Scientist: What is the starting design, and how does it sit on its target?

The target is bacterial acyl carrier protein: MNDQMSLSNEIQTKVNDLFIKGFEIPSEKLTPTASLYEDLGLDSLDAVDMLVHLEETFKIKVDGERLMEVRTLQNVYDLVAEVARNAGSETVAQHAPALTANV

The binder is a nanobody: QVQLVESGGGSVQAGGSLRLSCAASGYTNNNYLVAWFRQAPGKGDERVAVIFISSGVSNYADSVKGRFTISQDNAKNTVYLQMNSLKPEDTALYYCASKDVENFLGDYNNWGQGTQVTVSS

Predicted complex (target, then binder):
Amino acid sequence: MNDQMSLSNEIQTKVNDLFIKGFEIPSEKLTPTASLYEDLGLDSLDAVDMLVHLEETFKIKVDGERLMEVRTLQNVYDLVAEVARNAGSETVAQHAPALTANV
Amino acid sequence: QVQLVESGGGSVQAGGSLRLSCAASGYTNNNYLVAWFRQAPGKGDERVAVIFISSGVSNYADSVKGRFTISQDNAKNTVYLQMNSLKPEDTALYYCASKDVENFLGDYNNWGQGTQVTVSS
Repeated sequence: MNDQMSLSNEIQTKVNDLFIKGFEIPSEKLTPTASLYEDLGLDSLDAVDMLVHLEETFKIKVDGERLMEVRTLQNVYDLVAEVARNAGSETVAQHAPALTANV
Repeated sequence: QVQLVESGGGSVQAGGSLRLSCAASGYTNNNYLVAWFRQAPGKGDERVAVIFISSGVSNYADSVKGRFTISQDNAKNTVYLQMNSLKPEDTALYYCASKDVENFLGDYNNWGQGTQVTVSS
């Protein structure tokens, strides 16, 4: 319970910081329902930058096709959480996780 | 230190093709992005294509999608931009830029000098 809430808050904070600093998006536009394209103004080139920055920030590997399918900021949060959770369950003894999630 | 050198620019008739090269030196790993930008006379910069060198994941601006292809030859540390079905509107100074993934919050920090592409009607 507490670990899952802490991971969710860490994901949202780091993703929002990425959008503010990496894409110069005003923080007031970063609502969970915001459309990446229509509200936040990202394009298909930004999706590649986003993929790379998410992978570095969270030390995960994200399927580019999956990332291109997300539409809202909440979808990005959910995708990162899903990938981090799956990586933790598959690689528990591999090495230190990129997130604070259970290894 | 990282250096980027473009080549392959020139003049071509509309409908023609050109291939640009961006030779990169000074990188010790493949954990970086390369993008092609262009600047037409009297206009701001436009990023037209990007590739993540480590995985080859790439994408394009809508204005060039289906006509331009970005690719890489890691043995030569070179990124290519294949430009097909060229239009007069593609006339611009084309240049490549790169950034390390570890500098994920910064702008592109390595820039080439550019190579001119001129498309006549």

Colleague: All structures and binding changes here are computed, and none is confirmed by measurement. Numbering is sequential along each chain, not by an antibody scheme.

The nanobody covers a largely helical, acidic surface. Its L33, V50, F52, V57 and V101 meet a hydrophobic patch formed by target L45, V48, L51 and V52. Framework R47 makes salt bridges with target D46 and D49, and K99 in CDR3 also pairs with that D49. Binder N59 and Y60 hydrogen-bond to target S44.

Scientist: The first candidate is N59V, in CDR2, where asparagine bonds to the backbone of target S44. What's the verdict?

Colleague: Strongly detrimental, by prediction. No reliable pose emerges, so contacts cannot explain it, though a short, branched side chain may fit poorly here. The starting design remains the parent.

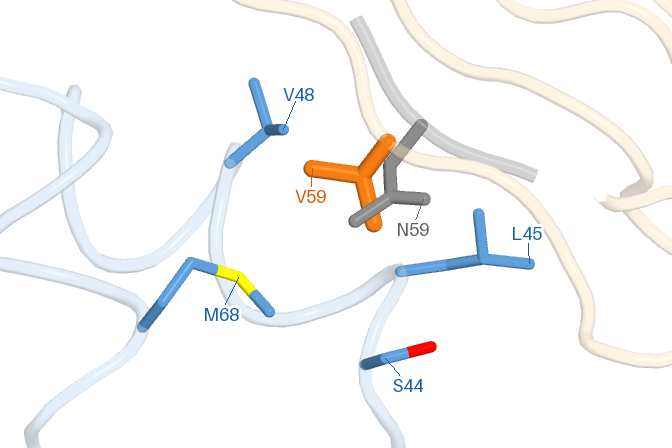
N59V near target S44, L45, V48 and M68, with the old side chain gray, the new one orange and target residues blue. These views use one predicted model apiece and draw its polar contacts as dashes; the text goes by what most predictions agree on, which may be fewer bonds.

Scientist: Next come V57I, L105P and Y108R. The valine meets target V48 and L51, the leucine rests on target K21, and the tyrosine grazes target D49. Is binding preserved?

Colleague: No, predicted binding is greatly reduced, again without a trustworthy pose. Proline might distort CDR3, but no single mutation can be blamed.

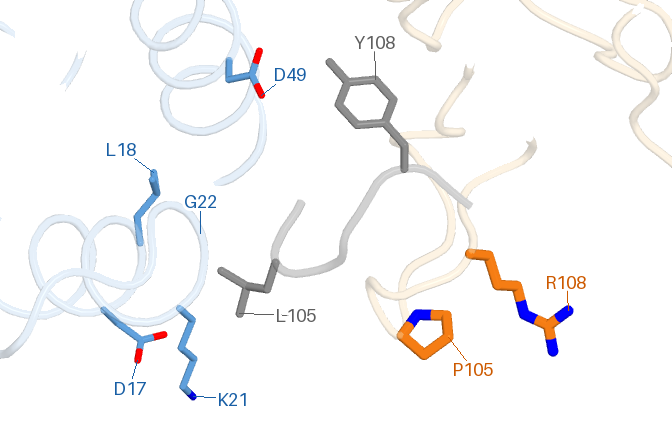
L105P and Y108R laid onto the earlier pose, near target K21 and D49.

Scientist: Does L105T alone, replacing that leucine against target K21, strengthen or weaken the complex?

Colleague: It strengthens the modelled complex and becomes the parent. Threonine only brushes K21, so the gain isn't evident from contacts. A smaller, polar residue may suit this charged edge.

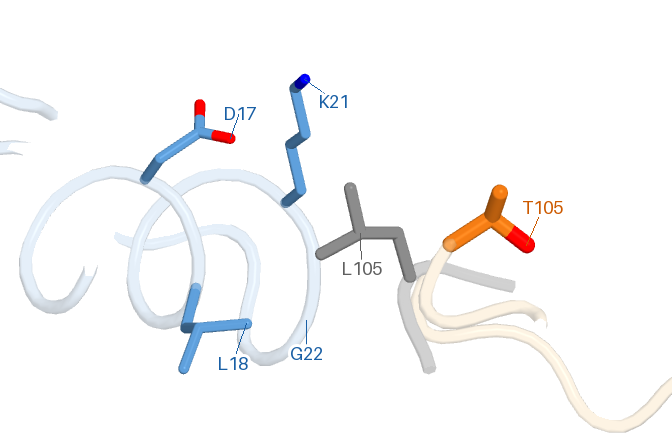
L105T near target D17, L18, K21 and G22.

Scientist: How would you classify V57I with E102K and Y108F? Binder E102 sits near the like-charged target E56, while the other two sit as before.

Colleague: Predicted binding is decreased, so the parent stays. Isoleucine keeps target L51 but loses V48, while lysine and phenylalanine only graze target E56 and D49. Any relief of repulsion apparently fails to pay for the rest.

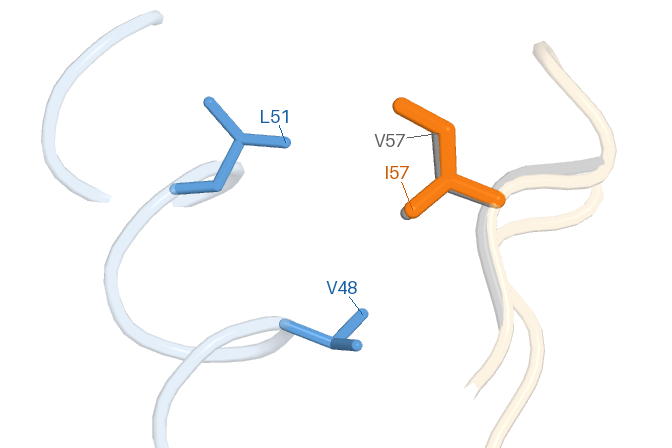
V57I beside target V48 and L51.

Scientist: Which way does binding move when V57I comes with S58A, whose serine just reaches target V48?

Colleague: Neither way appreciably, in the prediction, and neither mutation is kept. Isoleucine again rests on target L51, and alanine just reaches V48. This suggests V57I was not the main problem in the previous candidate.

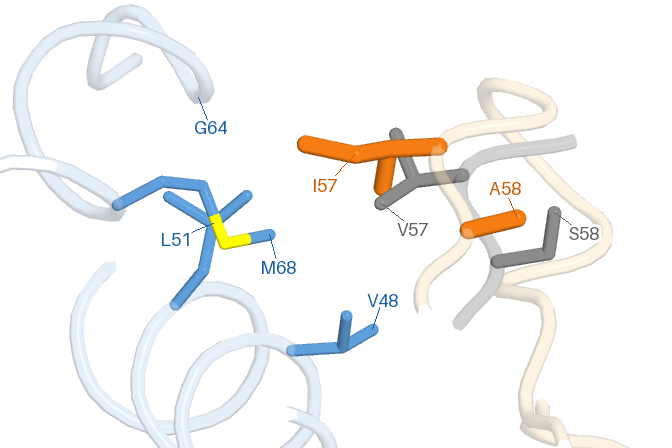
V57I and S58A near target V48, L51 and M68.

Scientist: What would you expect from V50G, F52Y and Y108F? Binder V50 covers target L45 and V48, F52 meets target V52, and Y108 grazes target D49.

Colleague: Expect weaker binding, so the parent stands. The new tyrosine hydrogen-bonds to target D49, but positions 50 and 108 lose steady contact. Binder N59 switches hydrogen-bond partners, and R47 loses its bridge to target D46. Removing the valine may leave a hollow that unsettles its neighbours.

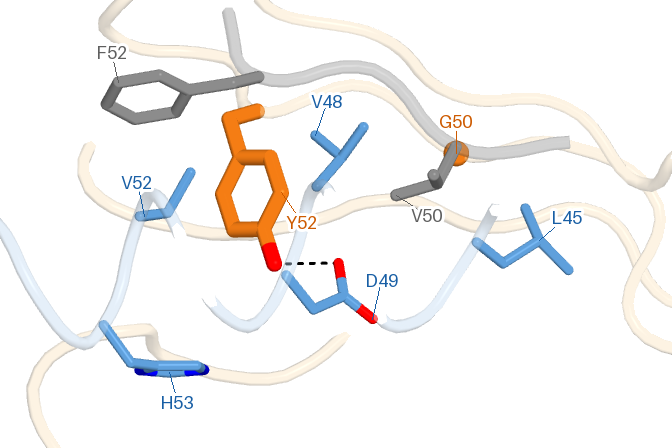
F52Y and V50G near target L45, V48, D49 and V52.

Scientist: And the verdict on F104L with D107Y? The phenylalanine lies against target G22 and H53, the aspartate near target E24.

Colleague: Predicted to be beneficial, and both carry forward. Leucine reaches target L18, H53 and E56, and binder G106 gains a backbone hydrogen bond to target G22. Tyrosine has no stable contact in this model. Better loop fit and removal of acid-acid repulsion could both contribute.

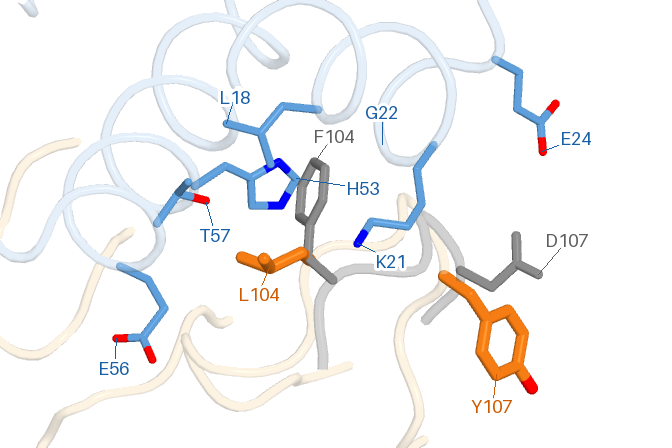
F104L and D107Y near target L18, G22, E24 and H53.

Scientist: Does binding survive S58A, L104F and T105S? That leucine is replaced, along with a serine skimming target V48 and a threonine skimming target K21, G22 and H53.

Colleague: It falls sharply in the prediction, so the parent holds. Of the leucine's partners, phenylalanine retains only target L18, and the backbone bond to target G22 disappears. The ring may displace the loop, though its effect isn't isolated.

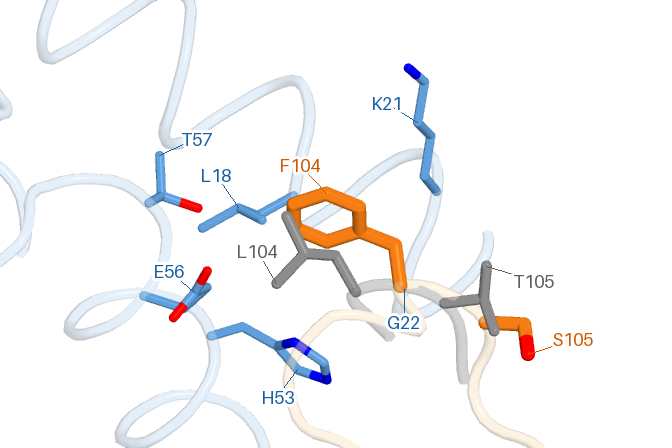
L104F and T105S near target L18, K21, G22 and H53.

Scientist: Do F52S, E102R and G106P strengthen or weaken the complex? The old residues respectively touch target V52, sit near E56 and bond to G22.

Colleague: They are predicted to strengthen it, giving a new parent. Arginine lies against target E56, proline trades the backbone bond for packing against target G22 and E24, and serine makes only faint contact. The backbone of binder V101 also bonds to target H53. Charge complementarity and a stiffer loop are plausible reasons, but the credit belongs to the set.

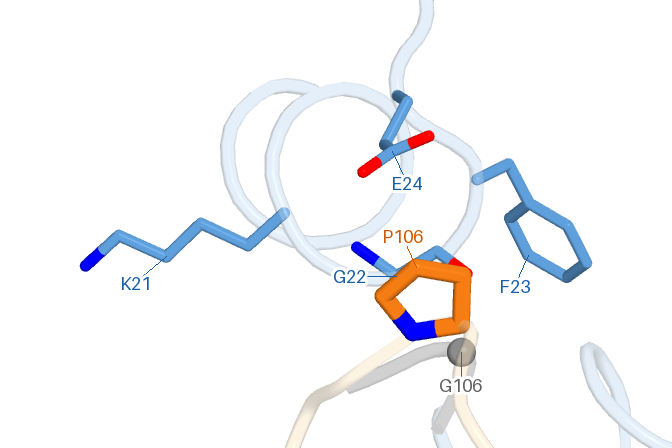
G106P beside target K21, G22, F23 and E24.

Scientist: How would you classify N59M, replacing the asparagine bonded to target S44?

Colleague: Computed binding is essentially unchanged, and the mutation isn't kept. Methionine spreads across target S44, L45, V48 and M68. Its flexible hydrophobic chain may compensate for the lost hydrogen bond.

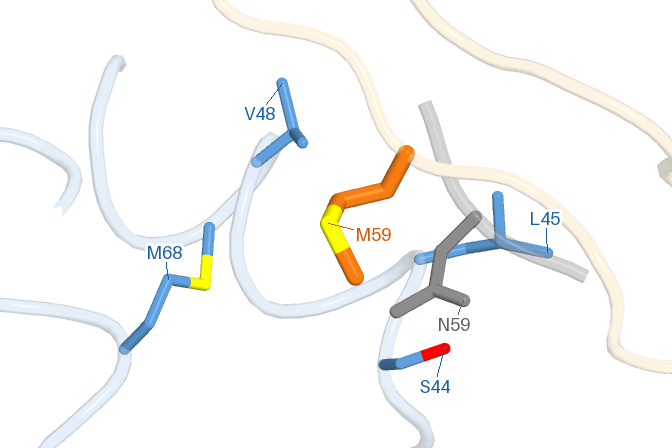
N59M near target S44, L45, V48 and M68.

Scientist: Which direction for S58M, L104Y and Y108D? In this parent, S58 grazes target V48, L104 contacts target L18, K21, G22 and H53, and Y108 hydrogen-bonds to target D49.

Colleague: Steeply downward, by prediction, so all are dropped. Aspartate loses target D49, although binder Y107 now bonds to it. Binder positions 104 and 106 lose target G22, and Y60 loses its bond to target S44. Extra acid near an acidic surface and extra bulk at 104 are both suspects.

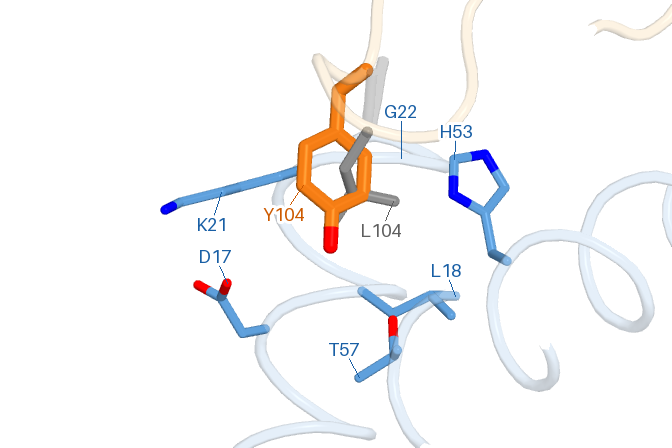
L104Y near target L18, K21, G22 and H53.

Scientist: What should I expect from N59D and R102T, which alter the contacts with target S44 and E56?

Colleague: Expect weaker binding than the parent's. Aspartate touches target S44 without the hydrogen bond, and threonine hardly reaches E56. Both make the binder more negative, which probably suits this target poorly.

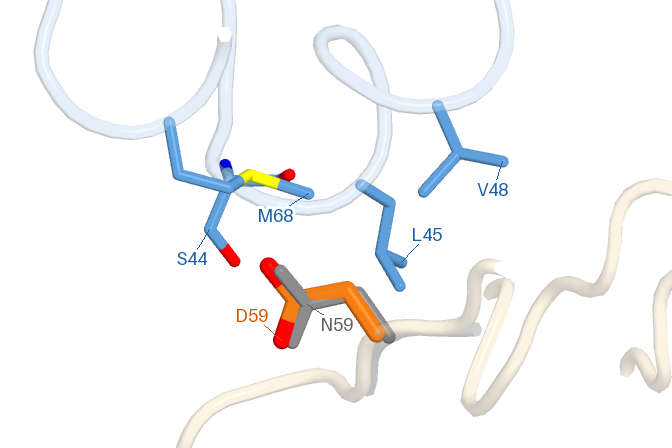
N59D near target S44, L45, V48 and M68.

Scientist: Your verdict on L33Q with Y107L? The CDR1 leucine rests on target D49 and V52, and the parent's tyrosine now lies against target E24 and hydrogen-bonds to it.

Colleague: Detrimental in the model, so neither stays. Glutamine bonds to target D49 but gives up the packing, and the new leucine loses target E24. One new polar contact seemingly cannot replace those interactions.

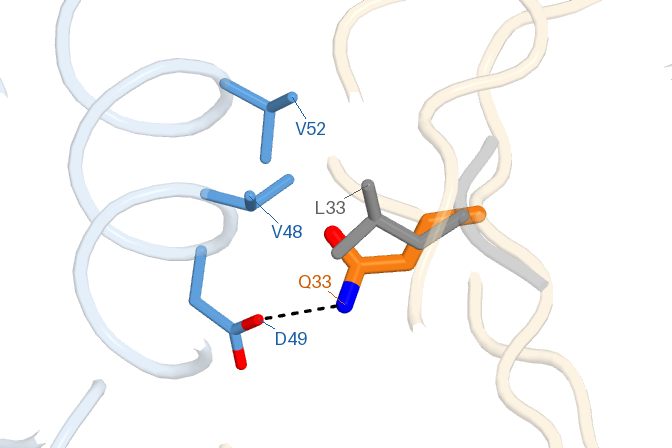
L33Q beside target V48, D49 and V52.

Scientist: Is binding preserved with V57T, L104F and T105S? Binder V57 touches target L51, L104 has its four partners, and T105 makes only light contacts.

Colleague: No, predicted binding is reduced, and the parent remains. The new threonine keeps target L51 and serine stays peripheral, but phenylalanine retains only target H53. This again hints that leucine fits better, although T105S accompanies both reversions.

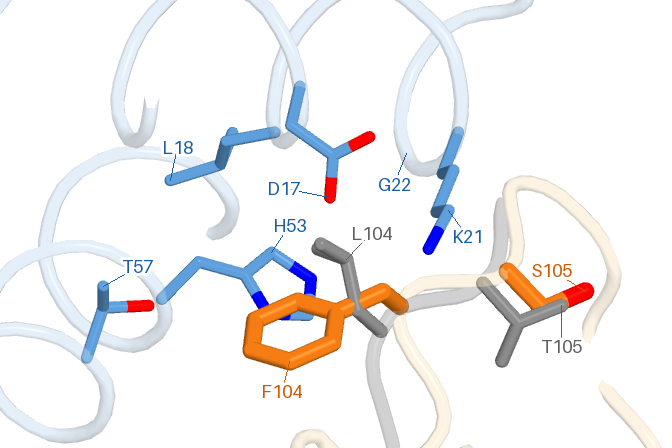
L104F and T105S near target L18, K21, G22 and H53.

Scientist: Do N59Y and V101N strengthen or weaken things? Binder N59 bonds to target S44, while V101 touches target V52 and bonds through its backbone to H53.

Colleague: They greatly weaken the modelled complex. Tyrosine contacts target S44, L45, A47 and V48, and asparagine keeps V52, but both hydrogen bonds vanish. A rigid ring, or a polar group against the hydrophobic patch, may be responsible.

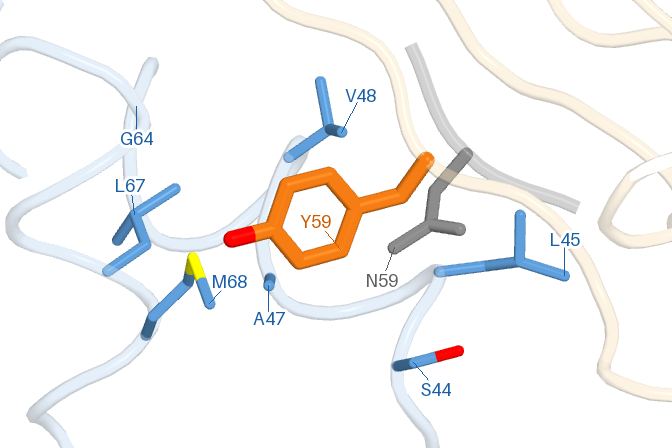
N59Y near target S44, L45, A47 and V48.

Scientist: How do you classify V50I, L104H and Y107F? The valine covers target L45 and V48, the leucine reaches from target L18 across to H53, and the tyrosine bonds to target E24.

Colleague: Predicted binding is greatly decreased. Isoleucine keeps the valine's partners, but histidine holds only target H53, and phenylalanine loses E24. Poorer packing at 104 and the missing hydroxyl at 107 are likely contributors.

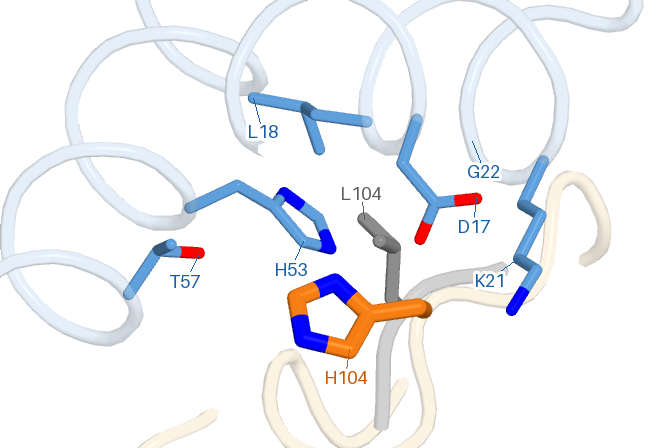
L104H near target L18, K21, G22 and H53.

Scientist: Which way for V50G, V101I and Y107F? These replace the same parent's residues on target L45 and V48, on V52 and H53, and on E24.

Colleague: Far downward, in the prediction. Isoleucine preserves its position's contacts, whereas glycine and phenylalanine scarcely reach their partners. The loss therefore more plausibly comes from 50 or 107.

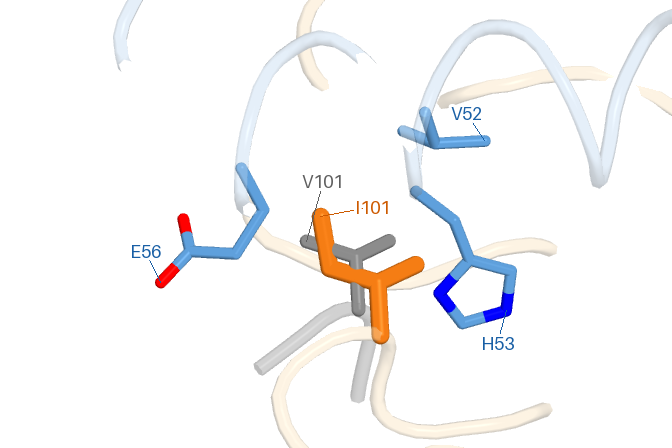
V101I beside target V52, H53 and E56.

Scientist: What would you expect from S55G and N109D, where neither original residue consistently touches the target?

Colleague: Expect roughly unchanged binding, with the parent retained. Neither replacement makes a lasting contact, which probably explains the tolerance.

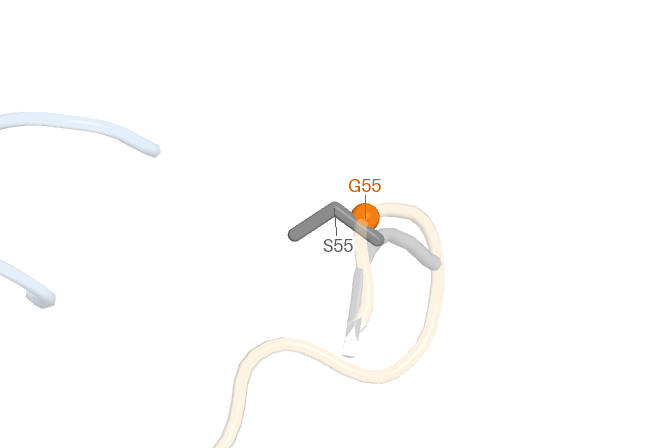
S55G, with no target residue close enough to be drawn.

Scientist: Which design is best overall?

Colleague: The one carrying F52S, E102R, F104L, L105T, G106P and D107Y. It has a confidently modelled interface and is predicted to bind far better than the start.

Its sequence is: QVQLVESGGGSVQAGGSLRLSCAASGYTNNNYLVAWFRQAPGKGDERVAVISISSGVSNYADSVKGRFTISQDNAKNTVYLQMNSLKPEDTALYYCASKDVRNLTPYYNNWGQGTQVTVSS

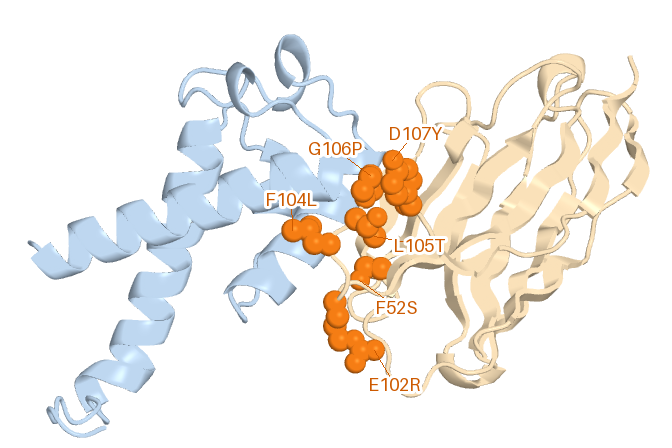
The final complex, with the target pale blue, the binder pale orange and side chains that differ from the start as orange spheres.

Scientist: So what does this target want from a binder?

Colleague: The predictions favor a hydrophobic centre, with binder L33, V50, V57 and V101 covering target L45, V48, L51 and V52. Around it they favor partners for the target's acids: R47 for target D46 and D49, K99 and Y108 for target D49, R102 for target E56, and Y107 for target E24. Binder N59 and the Y60 backbone hold target S44, although methionine is tolerated at 59. In CDR3, they prefer leucine at 104, threonine at 105 and proline at 106.

They disfavor valine at 59, and combinations bringing glycine to 50, rings to 104, acids to 59 or 108, or hydroxyl-free replacements to 107. Among the gains, only L105T is isolated, so the other preferences are inferences from mutations made together.